The binder, a nanobody, covers a patch of loops and helices on a thioredoxin from Geodermatophilaceae. The patch includes a phenylalanine beside the active-site cysteine motif, a helical stretch of acidic and nonpolar residues, and a loop bearing neighboring arginines.

Target sequence: MGGPTAVLEGLGVRPADADLTVVQFSSAFCGPCRATRARLQHLQATRPGLACVQVDAESHLDAVRALGVRRTPTLLYLDREGRLLGRSDGAPRPQELTALVDAHTGARS

Starting nanobody: QLQLVESGGGLVQAGGSMRLSCAASRNIINLVMGWHRQAPGKQRELVAKIFRTETYYADSVKGRFTISRDNTKNTVYLQMNSLKVEDTAVYYCAARGEDSLDLYWGQGTQVTVSS

Computed backbone of the complex, before any changes:
Amino acid sequence: MGGPTAVLEGLGVRPADADLTVVQFSSAFCGPCRATRARLQHLQATRPGLACVQVDAESHLDAVRALGVRRTPTLLYLDREGRLLGRSDGAPRPQELTALVDAHTGARS
Amino acid sequence: QLQLVESGGGLVQAGGSMRLSCAASRNIINLVMGWHRQAPGKQRELVAKIFRTETYYADSVKGRFTISRDNTKNTVYLQMNSLKVEDTAVYYCAARGEDSLDLYWGQGTQVTVSS
């Protein structure tokens, strides 16, 4: 029950299933959330080591508070061991998102 | 600063209807307004939200509840029809900016549905 890994496991996130797991906290009526989700879907289509998990933030406010998520979108980046590699508070720039995904998904095949 | 005051709660028989109101202390046109509820011993859950003309409803209330707003009165409404005992809860009005998860909360109004 400790730390961010336990909170994310409670949301059904399974990092061991991928090279990189991106957890996106979203809300309804959020244009940047839709744009970021579309970017991740595009990347996922050609990077089989990328997993994406969409979490509706307002349906999981306890987890949101425990993880310090204060705006949408917020992206958490997890390695296969479930360790937090970093986070984006707000929509990441597309180039930065692509670079991060490529850095962590191209080494395993 | 934003203050939210709910009204309209009370006791109602199952199958009945009730309308909740939430008066805001300032203009709400650019805010996401919503209703959450908390039953005894349970976590607070999202019921409905509205931004401009777009709405969202939890599956448990879809088709029975309607959220609406009157921007000239800075007021949000929740029309609750076909009420069930399971709808018994304290209902909270909530407001946030479009991309924020920092919610402003009202004090809540009790809704009790008797069988």

All structures and binding changes described here are computational predictions, not experimental observations. Residues are numbered sequentially along each chain, not by an antibody scheme.

At the start, the binder's Val32, Lys49, Phe51 and Glu54 gather around target Phe29, while its Lys49 and Arg96 form salt bridges with target Glu58. In the binder's CDR3 loop, Leu101 lies between the helical stretch and the arginine loop, and Asp99 and Asp102 pair with target Arg71 and Arg70, respectively. Each trial modifies the baseline, the best design so far.

## Trial 1: Positions 54, 99 and 102

The combination of E54D, D99Y and D102I appears beneficial to predicted binding. The shorter Asp54, in CDR2, still touches target Phe29. Tyr99 gives up the salt bridge to target Arg71 and rests against Cys30 and Pro32, keeping its backbone hydrogen bond with Thr72. Ile102 trades a salt bridge for packing against target Arg70, and binder Gln43 loses a hydrogen bond to target Asp62.

Burying nonpolar surface may be worth more here than pairing charges, but this trial cannot apportion the credit. All three substitutions enter the baseline.

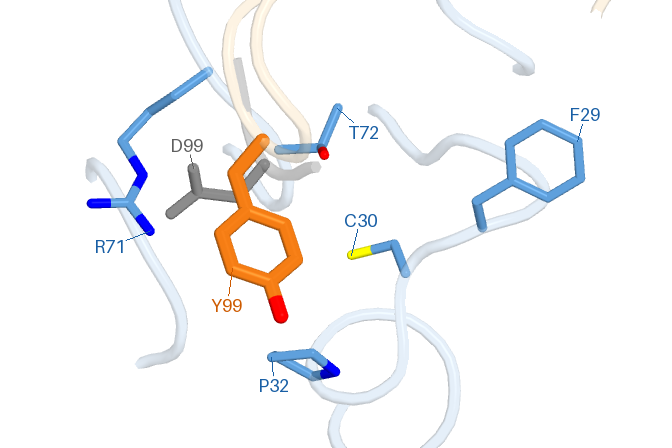
D99Y, with the old side chain in gray, the new one in orange, and target Phe29, Cys30, Pro32, Arg71 and Thr72 in blue. Only one of the repeated predictions is pictured each time, with dashes for its possible hydrogen bonds; some don't hold up in repeat predictions, and the text doesn't count them.

## Trial 2: Position 102

Against the baseline, I102Q likely loses on predicted binding. Isoleucine lies against target Arg70, whereas glutamine finds no lasting partner. Arginine has a hydrocarbon stem as well as a charged tip, and a neutral, polar side chain may engage neither well. Ile102 stays.

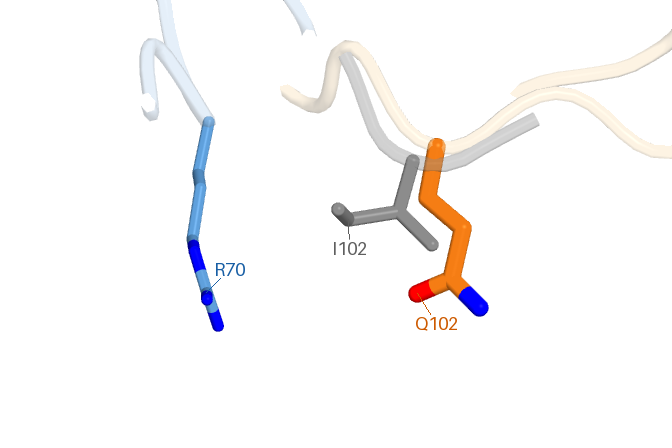
I102Q beside target Arg70.

## Trial 3: Position 103

Swapping in L103T is expected to leave the nanobody a weaker binder. This CDR3 leucine only grazes target Leu61, and the smaller threonine makes no persistent contact, although binder Arg96 gains a hydrogen bond to the backbone of target Ala28. These changes do not readily explain the loss. Leu103 stays.

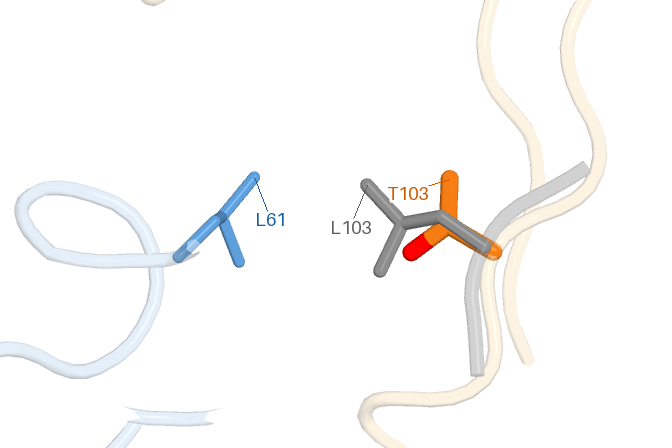
L103T beside target Leu61.

## Trial 4: Positions 51, 99 and 102

F51H, Y99D and I102E together give a far worse predicted binder. In the baseline, Phe51 meets target Phe29, Tyr99 covers target Cys30 and Pro32, and Ile102 leans on target Arg70. The variant cannot be placed reliably on the target, so its contacts are unknown. Making all three packing residues more polar plausibly removes too much nonpolar surface, and none of the substitutions is kept.

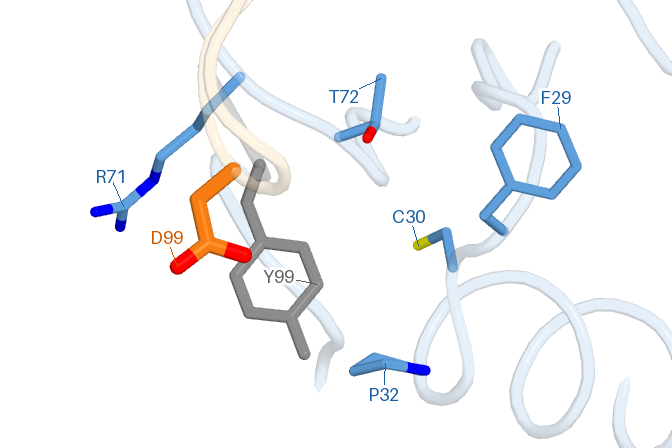
Y99D with target Phe29, Cys30, Pro32, Arg71 and Thr72.

## Trial 5: Position 56

The Y56I variant is predicted to bind the target more strongly than the baseline. In CDR2, the tyrosine only brushes target Phe29, while isoleucine settles against it, suggesting that a compact, branched side chain fits the ring better. Binder Lys49 also gains contact with target Ala28, and binder Arg96 a hydrogen bond to that residue's backbone, though both lose packing against target Glu58. Ile56 joins the baseline.

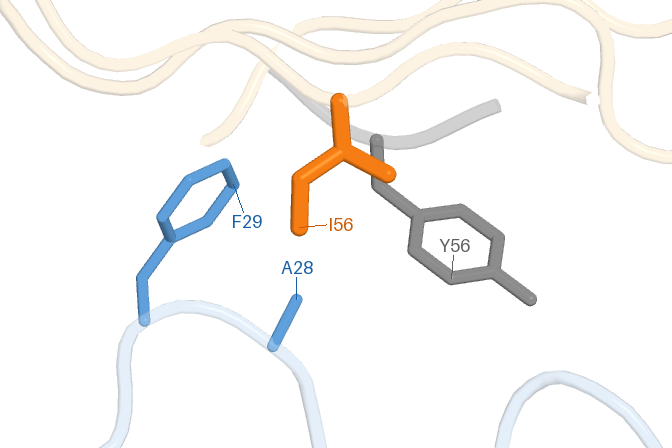
Y56I beside target Ala28 and Phe29.

## Trial 6: Position 54

D54E appears inconsequential for predicted binding. Both acids touch target Phe29, so the extra methylene seems to matter little. This reversal suggests that the gain in trial 1 comes from the CDR3 substitutions. Asp54 stays.

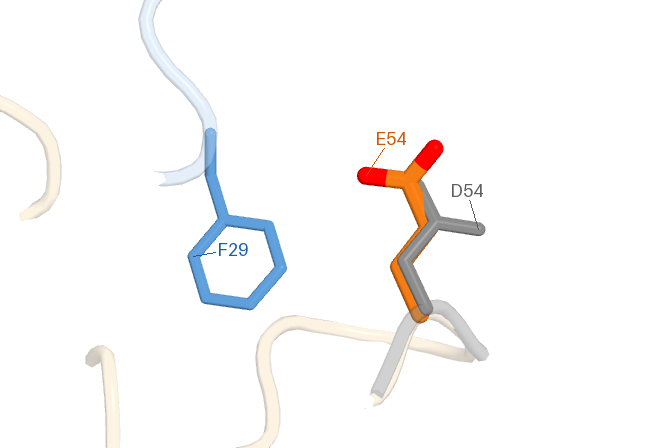
D54E beside target Phe29.

## Trial 7: Positions 56, 99 and 102

Against the baseline, the combination of I56E, Y99D and I102E likely loses on computed binding. Glu56 touches target Ala28 and Phe29, and Glu102 forms a salt bridge with target Arg70. Asp99 keeps the backbone bond to target Thr72 but leaves Cys30 and Pro32. Elsewhere, binder Lys49 and Arg96 regain packing against target Glu58, and binder Trp105 meets target Leu61.

The new contacts apparently cannot repay the loss of the tyrosine ring, and perhaps the cost of a charge beside Phe29. The baseline stands.

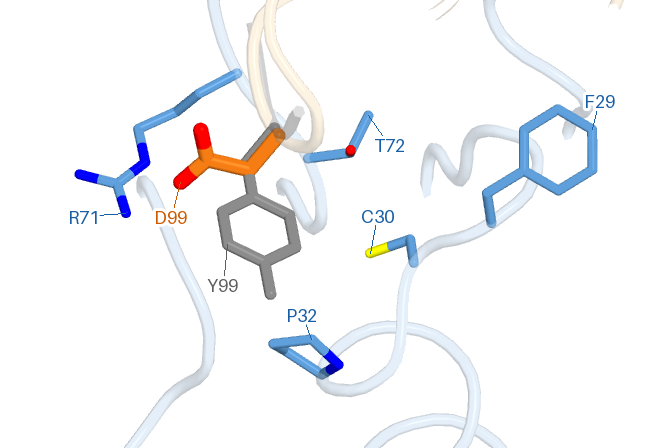
Y99D near target Cys30, Pro32 and Thr72.

## Trial 8: Position 99

Swapping in Y99K is expected to make the nanobody a much weaker binder. The backbone hydrogen bond with target Thr72 survives, but contact with Cys30 and Pro32 disappears. Lysine lacks a flat face to lay over them, and its positive charge may be unwelcome near target Arg71. Tyr99 stays.

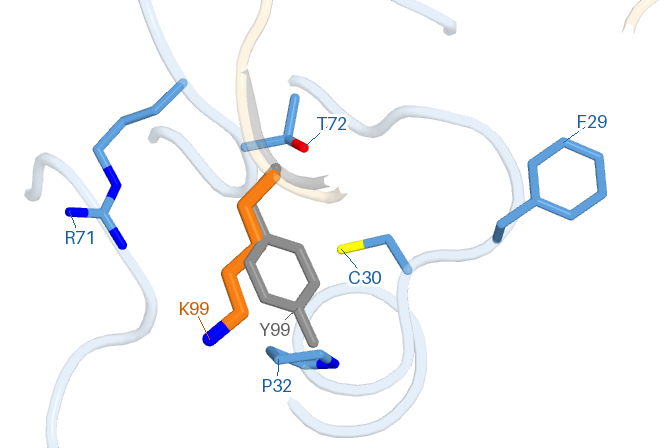
Y99K with target Cys30, Pro32, Arg71 and Thr72.

## Trial 9: Position 96

R96Y gives a far worse predicted binder. This CDR3 arginine ties together target Glu58, through a salt bridge, and the Ala28 backbone, through a hydrogen bond. No dependable bound arrangement emerges with tyrosine. A rigid, neutral ring probably cannot replace that link, and Arg96 stays.

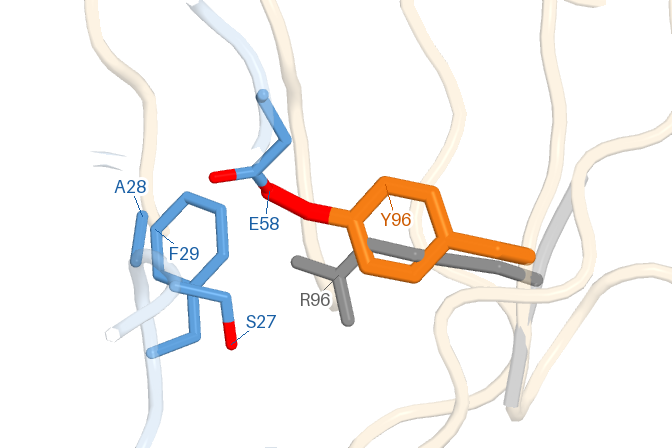
R96Y with target Ser27, Ala28, Phe29 and Glu58.

## Trial 10: Position 49

The K49S variant is computed to bind more strongly than the baseline. In CDR2, lysine presses against target Ala28 and Phe29 and pairs with Glu58. Serine loses the salt bridge and only skims the other two residues. Meanwhile, binder Ile56 reaches target Ala28, and framework Trp105 gains contact with target Leu61.

The smaller residue may let its neighbors seat better, and the salt bridge may be dispensable because binder Arg96 already pairs with Glu58. Ser49 joins the baseline.

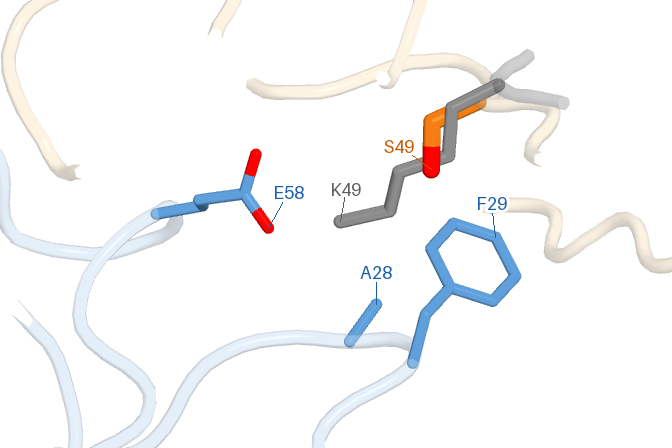
K49S with target Ala28, Phe29 and Glu58.

## Trial 11: Position 96

R96Q appears strongly detrimental to predicted binding. Glutamine hydrogen-bonds to target Glu58, but loses the salt bridge and packing there, along with the bond to the Ala28 backbone. Binder Trp105 also parts from target Leu61. Taken with the tyrosine result, this suggests that the site needs arginine's charge and reach. Arg96 stays.

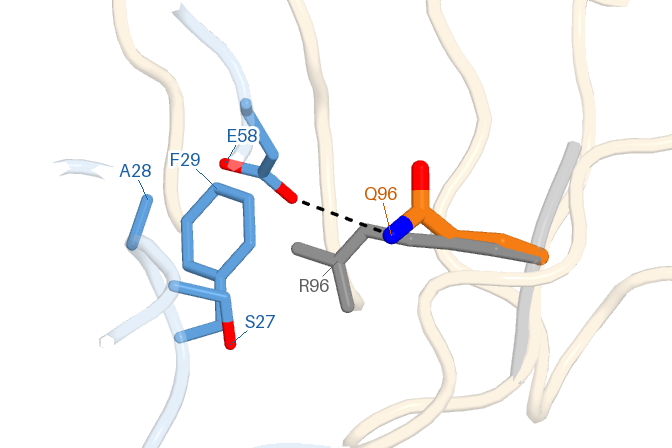
R96Q with target Ser27, Ala28, Phe29 and Glu58.

## Trial 12: Position 101

Against the baseline, L101Q likely loses heavily on predicted binding. Leucine nestles among target Ala57, Val64, Val69, Arg70, Arg71 and Thr72. Glutamine keeps the backbone bond with target Arg70 and adds a hydrogen bond to Ser27, but loses both valines. The added bond probably cannot pay for burying an amide in a largely nonpolar pocket. Leu101 stays.

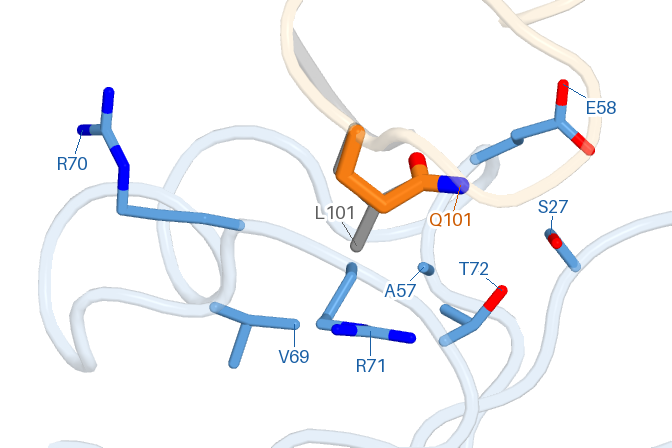
L101Q among target Ser27, Ala57, Val69, Arg70, Arg71 and Thr72.

## Trial 13: Position 32

Swapping in V32L is expected to weaken binding greatly. Either side chain at this CDR1 position contacts target Phe29, but with leucine, binder Arg96 loses its hydrogen bond to target Ala28. The extra bulk may displace a closely fitted target loop, so even a conservative substitution can be costly. Val32 stays.

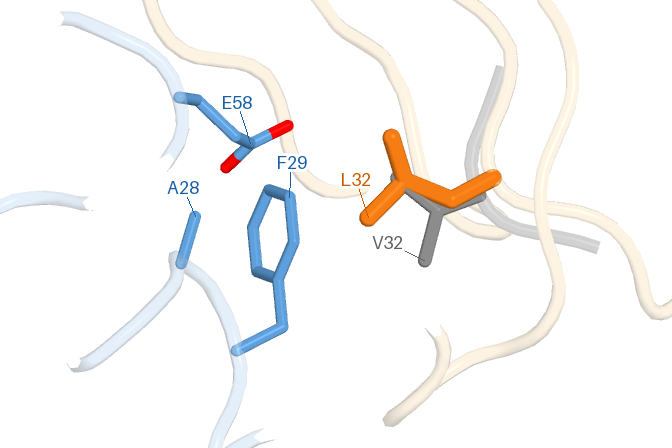
V32L with target Ala28, Phe29 and Glu58.

## Trial 14: Positions 49, 50 and 51

S49L, I50V and F51V together give a far worse predicted binder. Leu49 makes fuller contact with target Phe29 than serine does, position 50 remains at its fringe, and Val51 still touches it. The contacts alone do not explain the drop. Renewed bulk at 49 or the missing aromatic ring at 51 could contribute, but neither is isolated. The baseline stands.

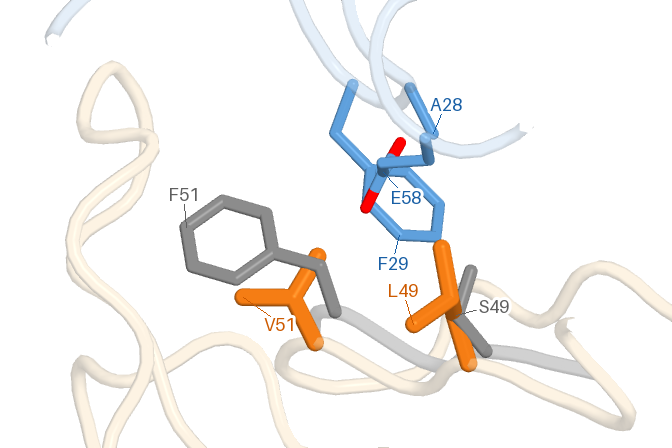
S49L and F51V with target Ala28, Phe29 and Glu58.

## Trial 15: Position 99

The Y99D variant is predicted to bind less strongly than the baseline. Aspartate restores the salt bridge with target Arg71 and keeps the backbone bond to Thr72, but gives up Cys30 and Pro32. Made alone, this substitution supports the inference that covering those residues is worth more than the charge pair. Tyr99 stays.

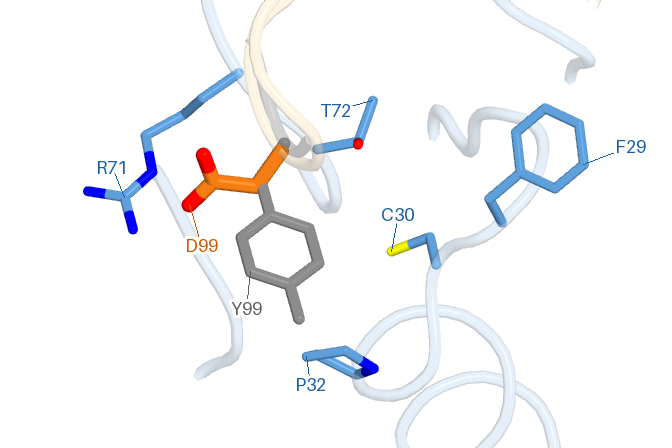
Y99D with target Cys30, Pro32, Arg71 and Thr72.

## Trial 16: Position 102

I102E appears to make little difference to predicted binding. Glutamate replaces packing against target Arg70 with a salt bridge, and binder Ser49 gains firmer contact with target Phe29. Either way of engaging the arginine seems to serve, whereas glutamine achieves neither. The tie also suggests that the losses in trials 4 and 7 stem mainly from their other substitutions. Ile102 stays.

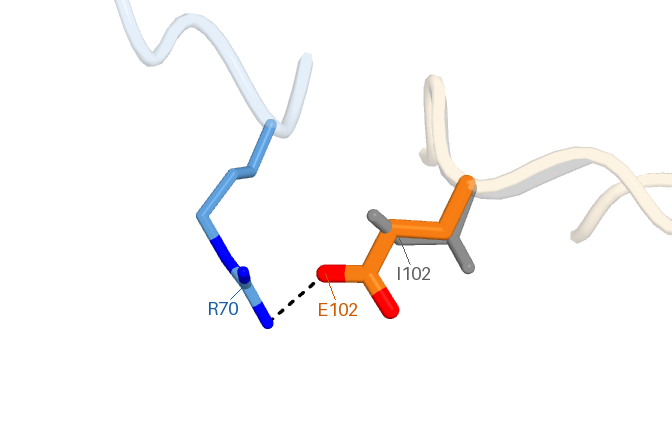
I102E beside target Arg70.

## The resulting design

The best design is the baseline set in trial 10. It carries K49S, E54D, Y56I, D99Y and D102I, and is predicted to bind far better than the starting nanobody, with a confidently modelled interface.

Final sequence: QLQLVESGGGLVQAGGSMRLSCAASRNIINLVMGWHRQAPGKQRELVASIFRTDTIYADSVKGRFTISRDNTKNTVYLQMNSLKVEDTAVYYCAARGEYSLILYWGQGTQVTVSS

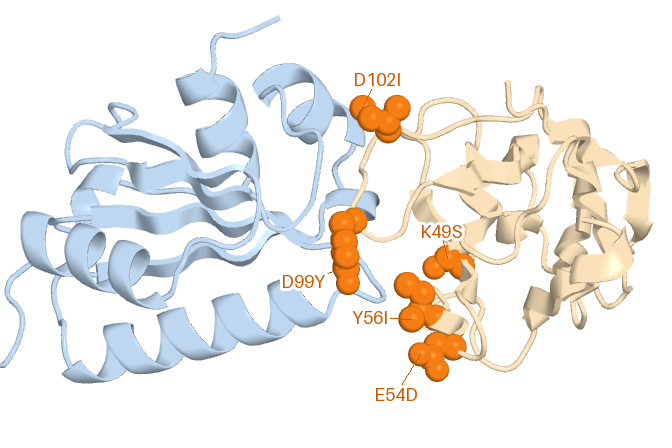
The final complex, with the target in pale blue, the binder in pale orange, and side chains that differ from the start as orange spheres.

## What this target wants

The predictions favor a close, mostly nonpolar fit around target Phe29, with binder Val32, a branched Ile56 and a small Ser49. Phe51 belongs to this cluster, though its role is never tested alone, and position 54 accepts either acid. In CDR3, they favor Arg96 to link target Glu58 and Ala28, Leu101 to fill the pocket by target Val64 and Val69, and Tyr99 to cover target Cys30 and Pro32. Binder position 102 can engage target Arg70 through either packing or a salt bridge.

They disfavor extra bulk at binder position 32, lysine at 49, a neutral residue at 96, a charge at 99, glutamine at 101 or 102, and threonine at 103. Salt bridges are best judged one at a time: the predictions favor keeping the one at 96, but prefer serine and tyrosine to the charged residues at 49 and 99.